An isoleucine on a strand near the N terminus marks the centre of this site on the target, a large polyvalent protein associated domain-containing protein from Oscillospiraceae. Strand residues surround it, with helices nearby. The starting design is a helical minibinder of 71 residues.

Target: MNMKINLELGGVPRGYSFLLDGVELVKLDDDGEGSFVVTADALPNTVPFCNDEEVEAPNNYQGSNLHHIIEDWAESRPNLYEALLEREIDLTTMDGMTDYGKPQLSLRSLTVDEYRKYRRFIPLTSRAYWLATGWATLRSPRSNYDYAYYVNTSGALNDNYVRSANDYCPRPAFYLKSEIVVSMSVPSAVIAEGDGTLARYTDAELIKELWNRAGRE

Starting binder: NERYELIMSILKKAKDLSVEELAKLFIGAKNSNMSPEQKKEVYEAMLDYAEKMPENSPEKAELIKAIKASL

Here is the predicted structure of the unmutated complex.
Amino acid sequence: MNMKINLELGGVPRGYSFLLDGVELVKLDDDGEGSFVVTADALPNTVPFCNDEEVEAPNNYQGSNLHHIIEDWAESRPNLYEALLEREIDLTTMDGMTDYGKPQLSLRSLTVDEYRKYRRFIPLTSRAYWLATGWATLRSPRSNYDYAYYVNTSGALNDNYVRSANDYCPRPAFYLKSEIVVSMSVPSAVIAEGDGTLARYTDAELIKELWNRAGRE
Amino acid sequence: NERYELIMSILKKAKDLSVEELAKLFIGAKNSNMSPEQKKEVYEAMLDYAEKMPENSPEKAELIKAIKASL
């Protein structure tokens, strides 16, 4: 059984999970003020990246259907929402075009670059999920502004048509104030050594003695 | 050592450890294969944490005695 500890998010090591507003999140990085986190699993429902037929750049993440769904998801989670920080997201497409810029966003998805950078800390998911990174832009040498990247349940990267509605789920990623208090799960095996036979005996004796004395009051 | 770093991070950042939770961390540290130097640093951090706990209970006093005896 895992011990749960309330601590400042800044104290959660990379790769460790914690709870906030009933959401399980994983710590990926810390820049001093803010902690970069991702949901432990993808959200349960598939969505298209883009569902607007009149938009000129369907794979531009900012203001997309995918982006709005993640914003809506966060609004029902008040402690999470209040702790959000704005940070730059690099929307450079896979082919290197910078048309979509580096907007300041509070709520978003991982980019391909971030997925690669933090891969060893990002858990595999039960459902495939969209990334924020488009394949190319209208101005690319080979225009391909209808495709964005996703991650399979195996962790493999590929791209697909942004209007695919039944294949990929959102996976929110964002910065939170590192000063907030969260509930971290600490596996007892990380603290204890070996099979724990002697440690369990000693633990039980010490805990019993502490509580026996409390019972006298 | 990952245990050392985890325990030290908890002691620096945890807001409301109970006496029971601190005792579990102490027993885990005591029975670990951390170096004697790492254990000493952990025990000293545990004493600093305990001094800041608002609770003033016999259980806390007994835990403090046990930690000091391990220094």
């Amino acid at each position: 059984m895992n011990m749960k500890i309330n601590l400042e998010l800044g104290g959660v090591p990379r790769g460790y999970s914690f709870l906030l507003d009933g959401v399980e999140l994983v710590k990926l990085d810390d820049d001093g003020e803010g902690s970069f986190v991702v949901t432990a699993d993808a959200l349960p429902n598939t969505v298209p990246f883009c569902n607007d037929e009149e938009v000129e750049a369907p794979n531009n993440y900012q203001g997309s259907n995918l982006h709005h769904i993640i914003e809506d998801w966060a609004e029902s989670r008040p402690n999470l929402y209040e702790a959000l920080l704005e940070r730059e997201i690099d929307l450079t497409t896979m082919d290197g075009m910078t048309d979509y810029g580096k907007p300041q966003l509070s709520l978003r998805s991982l980019t391909v670059d971030e997925y690669r950078k933090y891969r060893r800390f990002i858990p595999l998911t039960s459902r495939a999920y969209w990334l924020a990174t488009g394949w190319a832009t209208l101005r690319s040498p080979r225009s391909n502004y209808d495709y964005a990247y996703y991650v399979n349940t195996s962790g493999a990267l590929n791209d697909n048509y942004v209007r695919s509605a039944n294949d990929y789920c959102p996976r929110p990623a964002f910065y939170l104030k590192s000063e907030i208090v969260v509930s971290m799960s600490v596996p007892s095996a990380v603290i204890a050594e070996g099979d724990g036979t002697l440690a369990r005996y000693t633990d039980a004796e010490l805990i019993k003695e502490l509580w026996n004395r409390a019972g006298r009051e | 050592n990952e245990r050392y770093e985890l325990i030290m991070s908890i002691l620096k950042k945890a807001k409301d450890l109970s006496v029971e939770e601190l005792a579990k961390l102490f027993i885990g540290a005591k029975n670990s294969n951390m170096s004697p130097e790492q254990k000493k640093e952990v025990y000293e951090a545990m004493l600093d944490y305990a001094e800041k706990m608002p609770e003033n209970s016999p259980e806390k006093a007994e835990l403090i005695k046990a930690i000091k005896a391990s220094l």

All structures and binding changes here are computed predictions, and none is measured. Every edit is to the binder, and each mutant is built on and compared with the reference, the best design so far.

## Mutant 1: S9D

Ser9, on the binder's first helix, hydrogen-bonds to the backbone of target Gly11. S9D is predicted to make the binder less sticky, and it is dropped. No reliable pose emerges, but aspartate may suit this spot poorly because it adds charge and removes a hydroxyl donor.

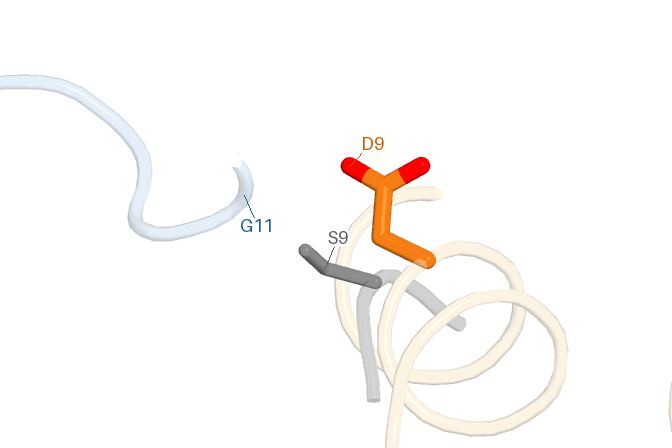
S9D beside target Gly11, with the old side chain gray, the new one orange and target residues blue. These views use one predicted model apiece and draw its polar contacts as dashes; the description keeps to bonds found in a majority of the models.

## Mutant 2: L25Q

Leu25, on the second helix, rests against target Met3. Following L25Q, the binder is expected to bind less tightly, so leucine stays. The pose is again uncertain; a polar amide is plausibly a poor partner for methionine.

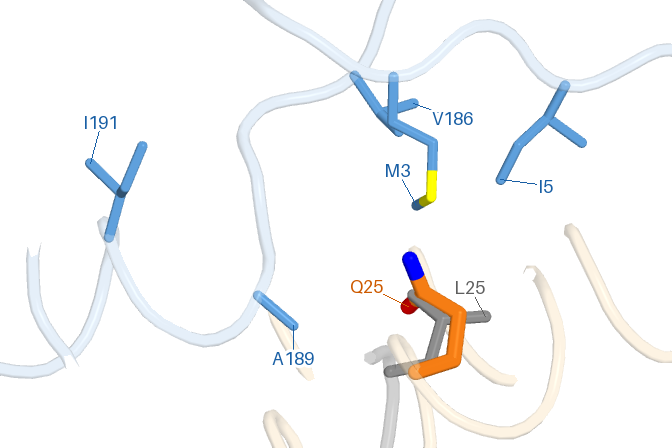
L25Q with target Met3, Ile5, Val186, Ala189 and Ile191.

## Mutant 3: K15T

Loop residue Lys15 shares a backbone hydrogen bond with target Asn6, touches Val181 and Glu8, and forms a salt bridge with the latter. The prediction for K15T is a large improvement, and it becomes the reference.

Thr15 keeps the Asn6 and Val181 contacts while giving up Glu8. The pose shifts, and binder Lys24, Phe26 and Ile27 gain contacts with target Asp203, Leu210 and Leu198, respectively, while Arg3 and Glu62 each lose one. Threonine favours an extended backbone, which may suit pairing with the target's strand.

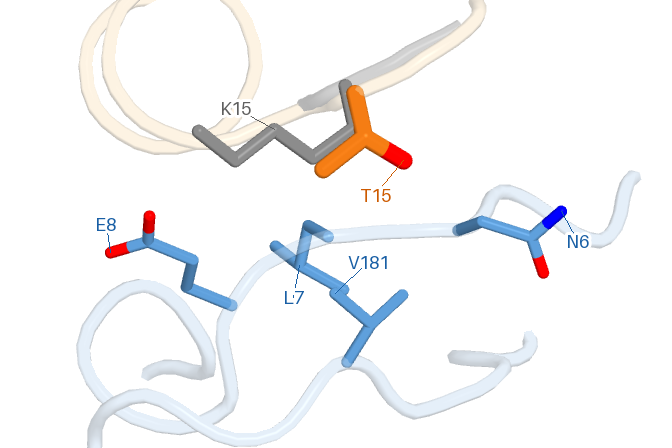
K15T with target Asn6, Leu7, Glu8 and Val181.

## Mutant 4: E21Q

Glu21, on the second helix, lies against target Met3. With the reference as baseline, E21Q raises predicted affinity and is carried forward. Gln21 keeps that contact and adds a hydrogen bond to the backbone of target Lys4, probably because its amide can donate where a carboxylate cannot. The gain comes despite loss of the salt bridge from binder Lys24 to target Asp203.

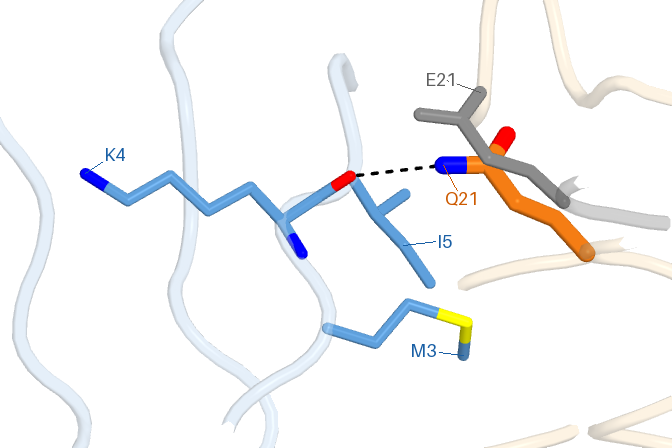
E21Q with target Met3, Lys4 and Ile5.

## Mutant 5: R3H/L17F

Arg3, on the first helix, touches target Val190 and hydrogen-bonds to the backbones of Ala189 and Val190; loop residue Leu17 leans on target Ile5. R3H/L17F is predicted to fall far behind the reference and is discarded. His3 still touches Val190 but loses the hydrogen bonds, while Phe17 still meets Ile5. This mutant alone cannot separate the two effects.

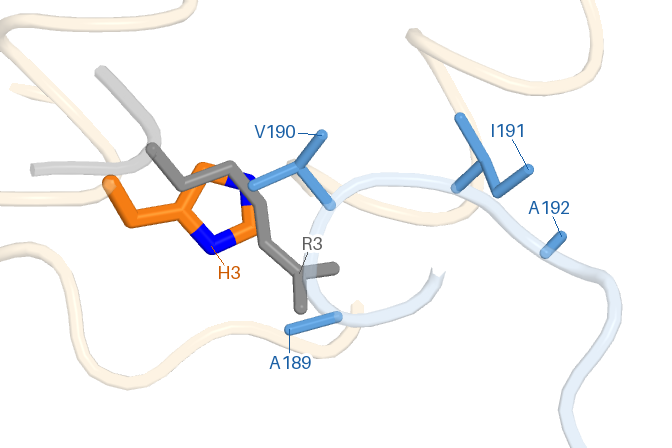
R3H with target Ala189, Val190, Ile191 and Ala192.

## Mutant 6: I10F/D16T

Ile10, on the first helix, sits against target Ile5 and Met184, and loop residue Asp16 hydrogen-bonds to target Asn6. Under I10F/D16T, the modelled interaction is strongly disfavoured, so neither is kept. Phe10 additionally reaches target Leu7 and Val186, Thr16 only grazes Asn6, and the pose shifts. Crowding by the ring, the lost hydrogen bond, or both could be responsible.

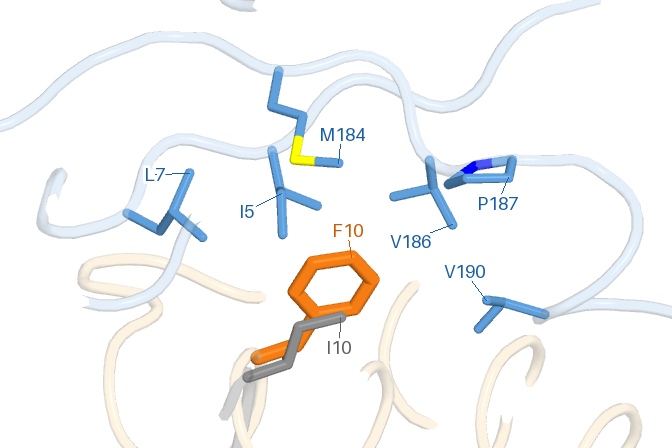
I10F with target Ile5, Leu7, Met184 and Val186.

## Mutant 7: I10L

Binder Ile10, which spans target Ile5 and Met184, changes to its isomer. I10L is predicted to render the binder less sticky, and isoleucine stays. Leu10 holds Ile5 but loses Met184. Size and hydrophobicity hardly change, so the position of the branch seems to matter.

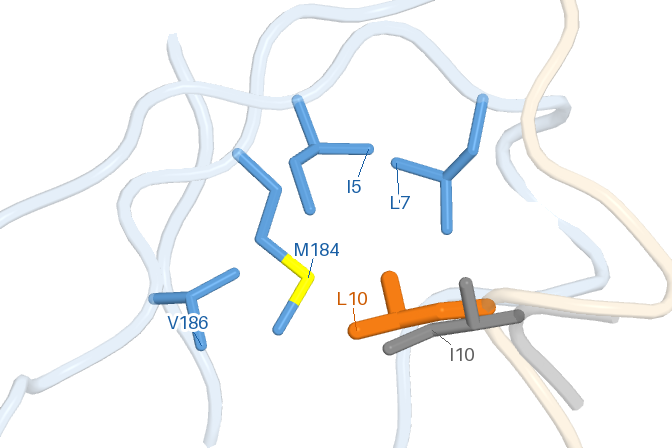
I10L with target Ile5, Leu7, Met184 and Val186.

## Mutant 8: I10L/E20I

The same Ile10 edit is joined by one at second-helix Glu20, which touches target Trp211. Following I10L/E20I, weaker binding is expected, and the reference stands. Leu10 again misses target Met184, while Ile20 lies against target Asp203 and Ile207. Those new contacts apparently do not make up for I10L.

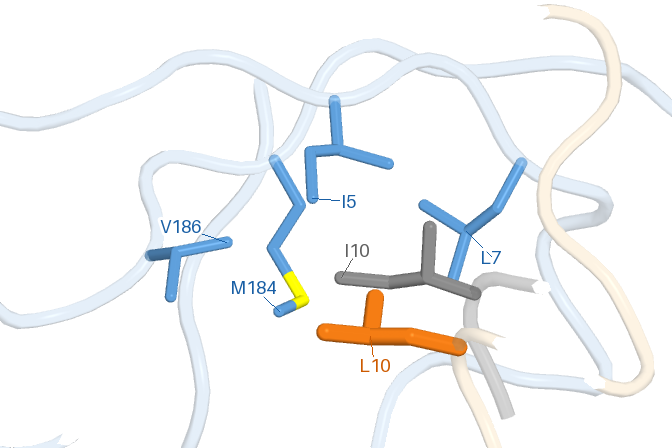
I10L, from the double mutant, with target Ile5, Leu7, Met184 and Val186.

## Mutant 9: T15L/V19L

Binder Thr15 pairs with the backbone of target Asn6 and touches Val181; Val19, on the second helix, has no consistent target contact. The prediction for T15L/V19L is an impairment, and both are dropped.

Leu15 adds packing against target Asn6 and Leu7, and Leu19 reaches Ile207. However, binder Lys13 loses every contact with target Glu8, including its backbone hydrogen bond. The bulkier Leu15 may disturb the strand pairing, though neither edit is tried alone.

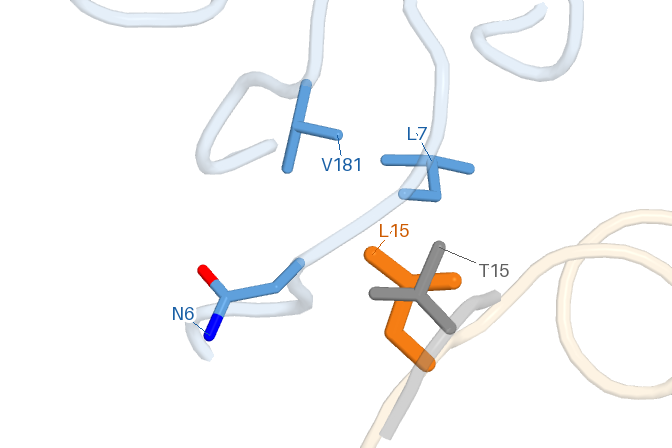
T15L with target Asn6, Leu7 and Val181.

## Mutant 10: L17Q

Leu17, in the binder's loop, rests on target Ile5. Against the reference, L17Q sharply lowers predicted affinity and is set aside. Gln17 makes only glancing contact with Ile5, which suggests that this hydrocarbon surface needs a nonpolar partner.

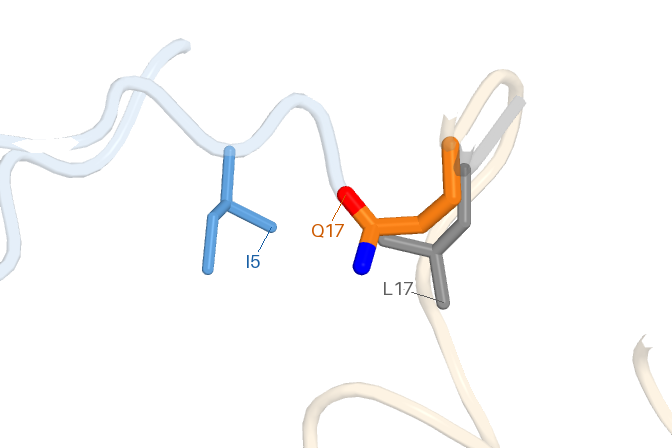
L17Q beside target Ile5.

## Mutant 11: R3L/K13Y

Binder Arg3 hydrogen-bonds to the backbones of target Ala189 and Val190. Lys13, on the first helix, touches target Leu7, Glu8 and Gly11, with both a backbone hydrogen bond and a salt bridge to Glu8. R3L/K13Y is predicted to come out ahead and becomes the reference.

Leu3 merely brushes target Val190 and Ile191. Tyr13 keeps everything except the salt bridge, and its ring may cover this surface better, but the credit cannot be assigned to either edit. The Arg3 hydrogen bonds and the salt bridge appear dispensable.

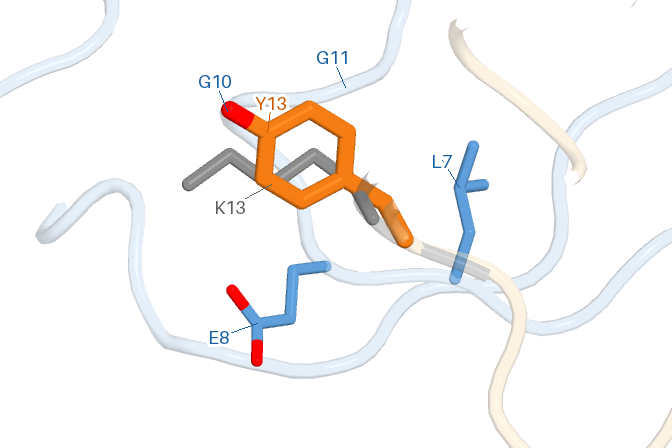
K13Y with target Leu7, Glu8, Gly10 and Gly11.

## Mutant 12: Q21W/K24F

On the second helix, Gln21 touches target Met3 and bonds to the Lys4 backbone, while Lys24 lies against target Met3 and Leu206. Under Q21W/K24F, the computed interaction is heavily disfavoured, and neither edit survives.

Trp21 keeps Met3 but loses the hydrogen bond. Phe24 adds target Ser188, Ile191, Ala192 and Leu210, and the pose moves. The lost bond or the bulk of the two aromatic side chains may outweigh the wider contact.

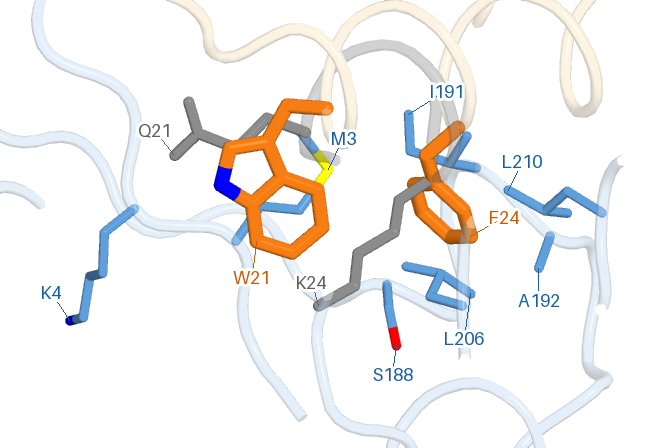
Q21W/K24F with target Met3, Lys4, Ile191, Leu206 and Leu210.

## Mutant 13: A23K

Ala23, on the second helix, just grazes target Leu210. A23K is predicted to leave the binder about as sticky as before, and the reference is unchanged. Lys23 finds no lasting contact, as would fit a peripheral position. The pose shifts, bringing binder Glu2 and Leu3 against target Gly194, Gly196 and Thr197 without a clear benefit.

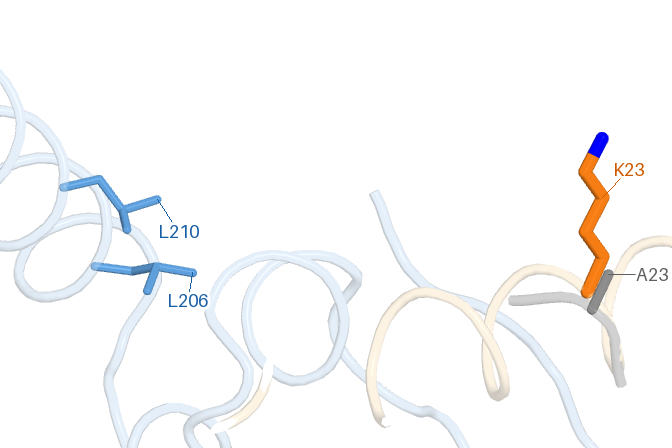
A23K with target Leu206 and Leu210.

## Mutant 14: L17F

Binder Leu17, against target Ile5, now becomes phenylalanine alone. Following L17F, the binder is expected to bind much less tightly, so leucine remains. Phe17 still touches Ile5, and the contacts do not explain the loss; a rigid ring may fit poorly. This edit could also account for the outcome of R3H/L17F.

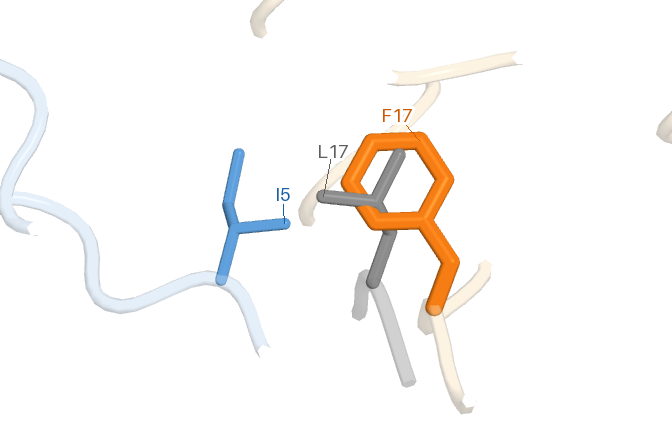
L17F beside target Ile5.

## Mutant 15: I10R/Y13W

Binder Ile10 contacts target Ile5 and Met184, and Tyr13 covers target Leu7, Glu8 and Gly11. The prediction for I10R/Y13W is a severe impairment, and it is discarded. No dependable pose is found. Placing a charge against a hydrophobic patch is a plausible cause, but the larger tryptophan could contribute.

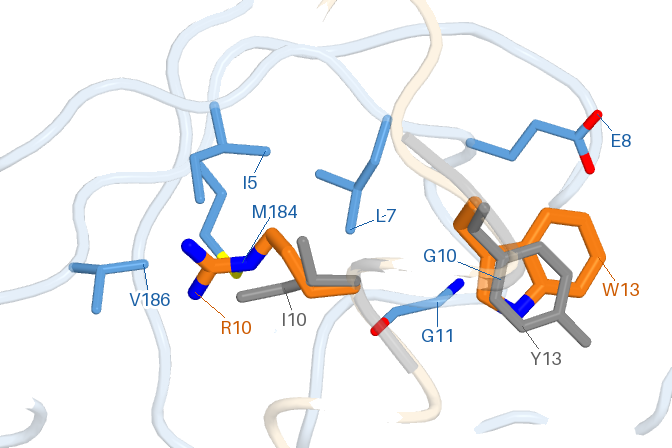
I10R/Y13W laid onto the earlier design's pose, with target Ile5, Leu7, Glu8, Gly11 and Met184.

## Mutant 16: A14H

Ala14, in the binder's loop, lightly touches target Ile5, Asn6 and Leu7. Relative to the reference, A14H greatly lowers predicted affinity and is dropped. His14 only skims Asn6 and Leu7. So small a contact change explains little, but there may be no room for a ring this close to the strand.

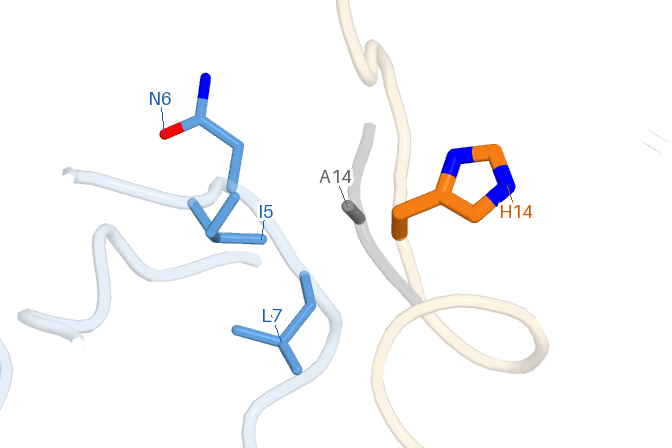
A14H with target Ile5, Asn6 and Leu7.

## Mutant 17: Y13V

Binder Tyr13 lies over target Leu7, Glu8 and Gly11 and shares a backbone hydrogen bond with Glu8. Y13V is predicted to land far behind the reference, so tyrosine stays. Val13 retains Leu7 and Gly11 but loses Glu8 entirely. A short, beta-branched side chain may both lack reach and unsettle the backbone at the end of the helix.

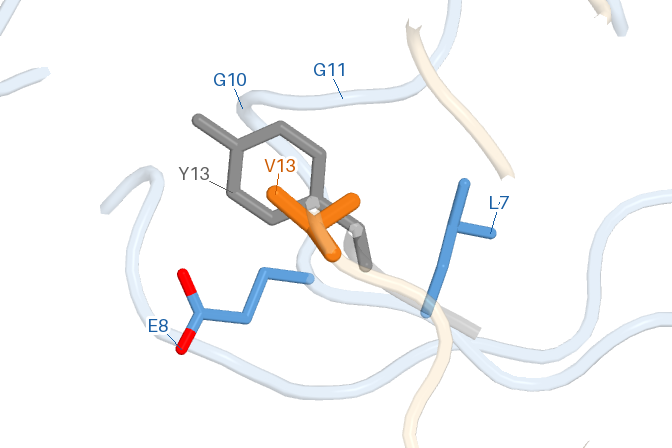
Y13V with target Leu7, Glu8, Gly10 and Gly11.

## The final design

The best design is mutant 11, carrying R3L/K13Y/K15T/E21Q. Its modelled interface is confident, and it is predicted to bind far better than the start.

Final binder: NELYELIMSILKYATDLSVEQLAKLFIGAKNSNMSPEQKKEVYEAMLDYAEKMPENSPEKAELIKAIKASL

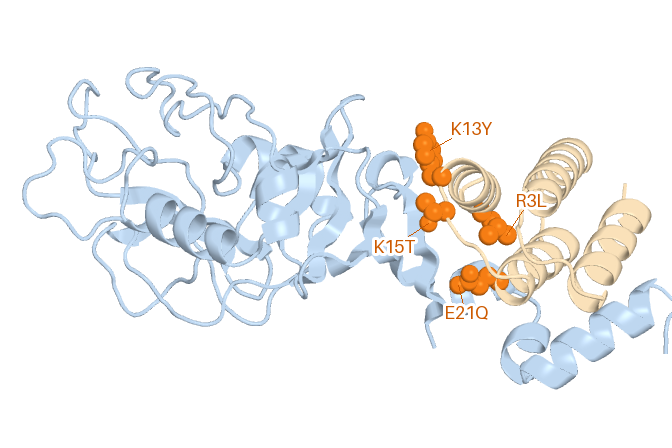
The final complex, with the target pale blue, the binder pale orange and side chains that differ from the start as orange spheres.

## What the target wants

The predictions favour a binder that follows the target's strand from Met3 to Glu8. Binder positions 13 and 15 make backbone hydrogen bonds to Glu8 and Asn6, supported by Asp16 at Asn6, Gln21 at the Lys4 backbone and Ser9 at the Gly11 backbone. Threonine is preferred at 15 and a neutral amide at 21. Position 13 appears to need a long side chain, with tyrosine in the best design, while salt bridges to Glu8 seem unnecessary.

The hydrophobic contacts favour particular aliphatic shapes: binder Ile10 against target Ile5 and Met184, Leu17 against Ile5, and Leu25 against Met3. Position 14 is best left small, whereas position 23 tolerates lysine.

The predictions argue against aspartate at 9, glutamine at 17 or 25, rings at 14 or 17, valine at 13 and even leucine at 10. Larger side chains that simply touch more of the target are not favoured when they come with the loss of hydrogen bonds along the strand.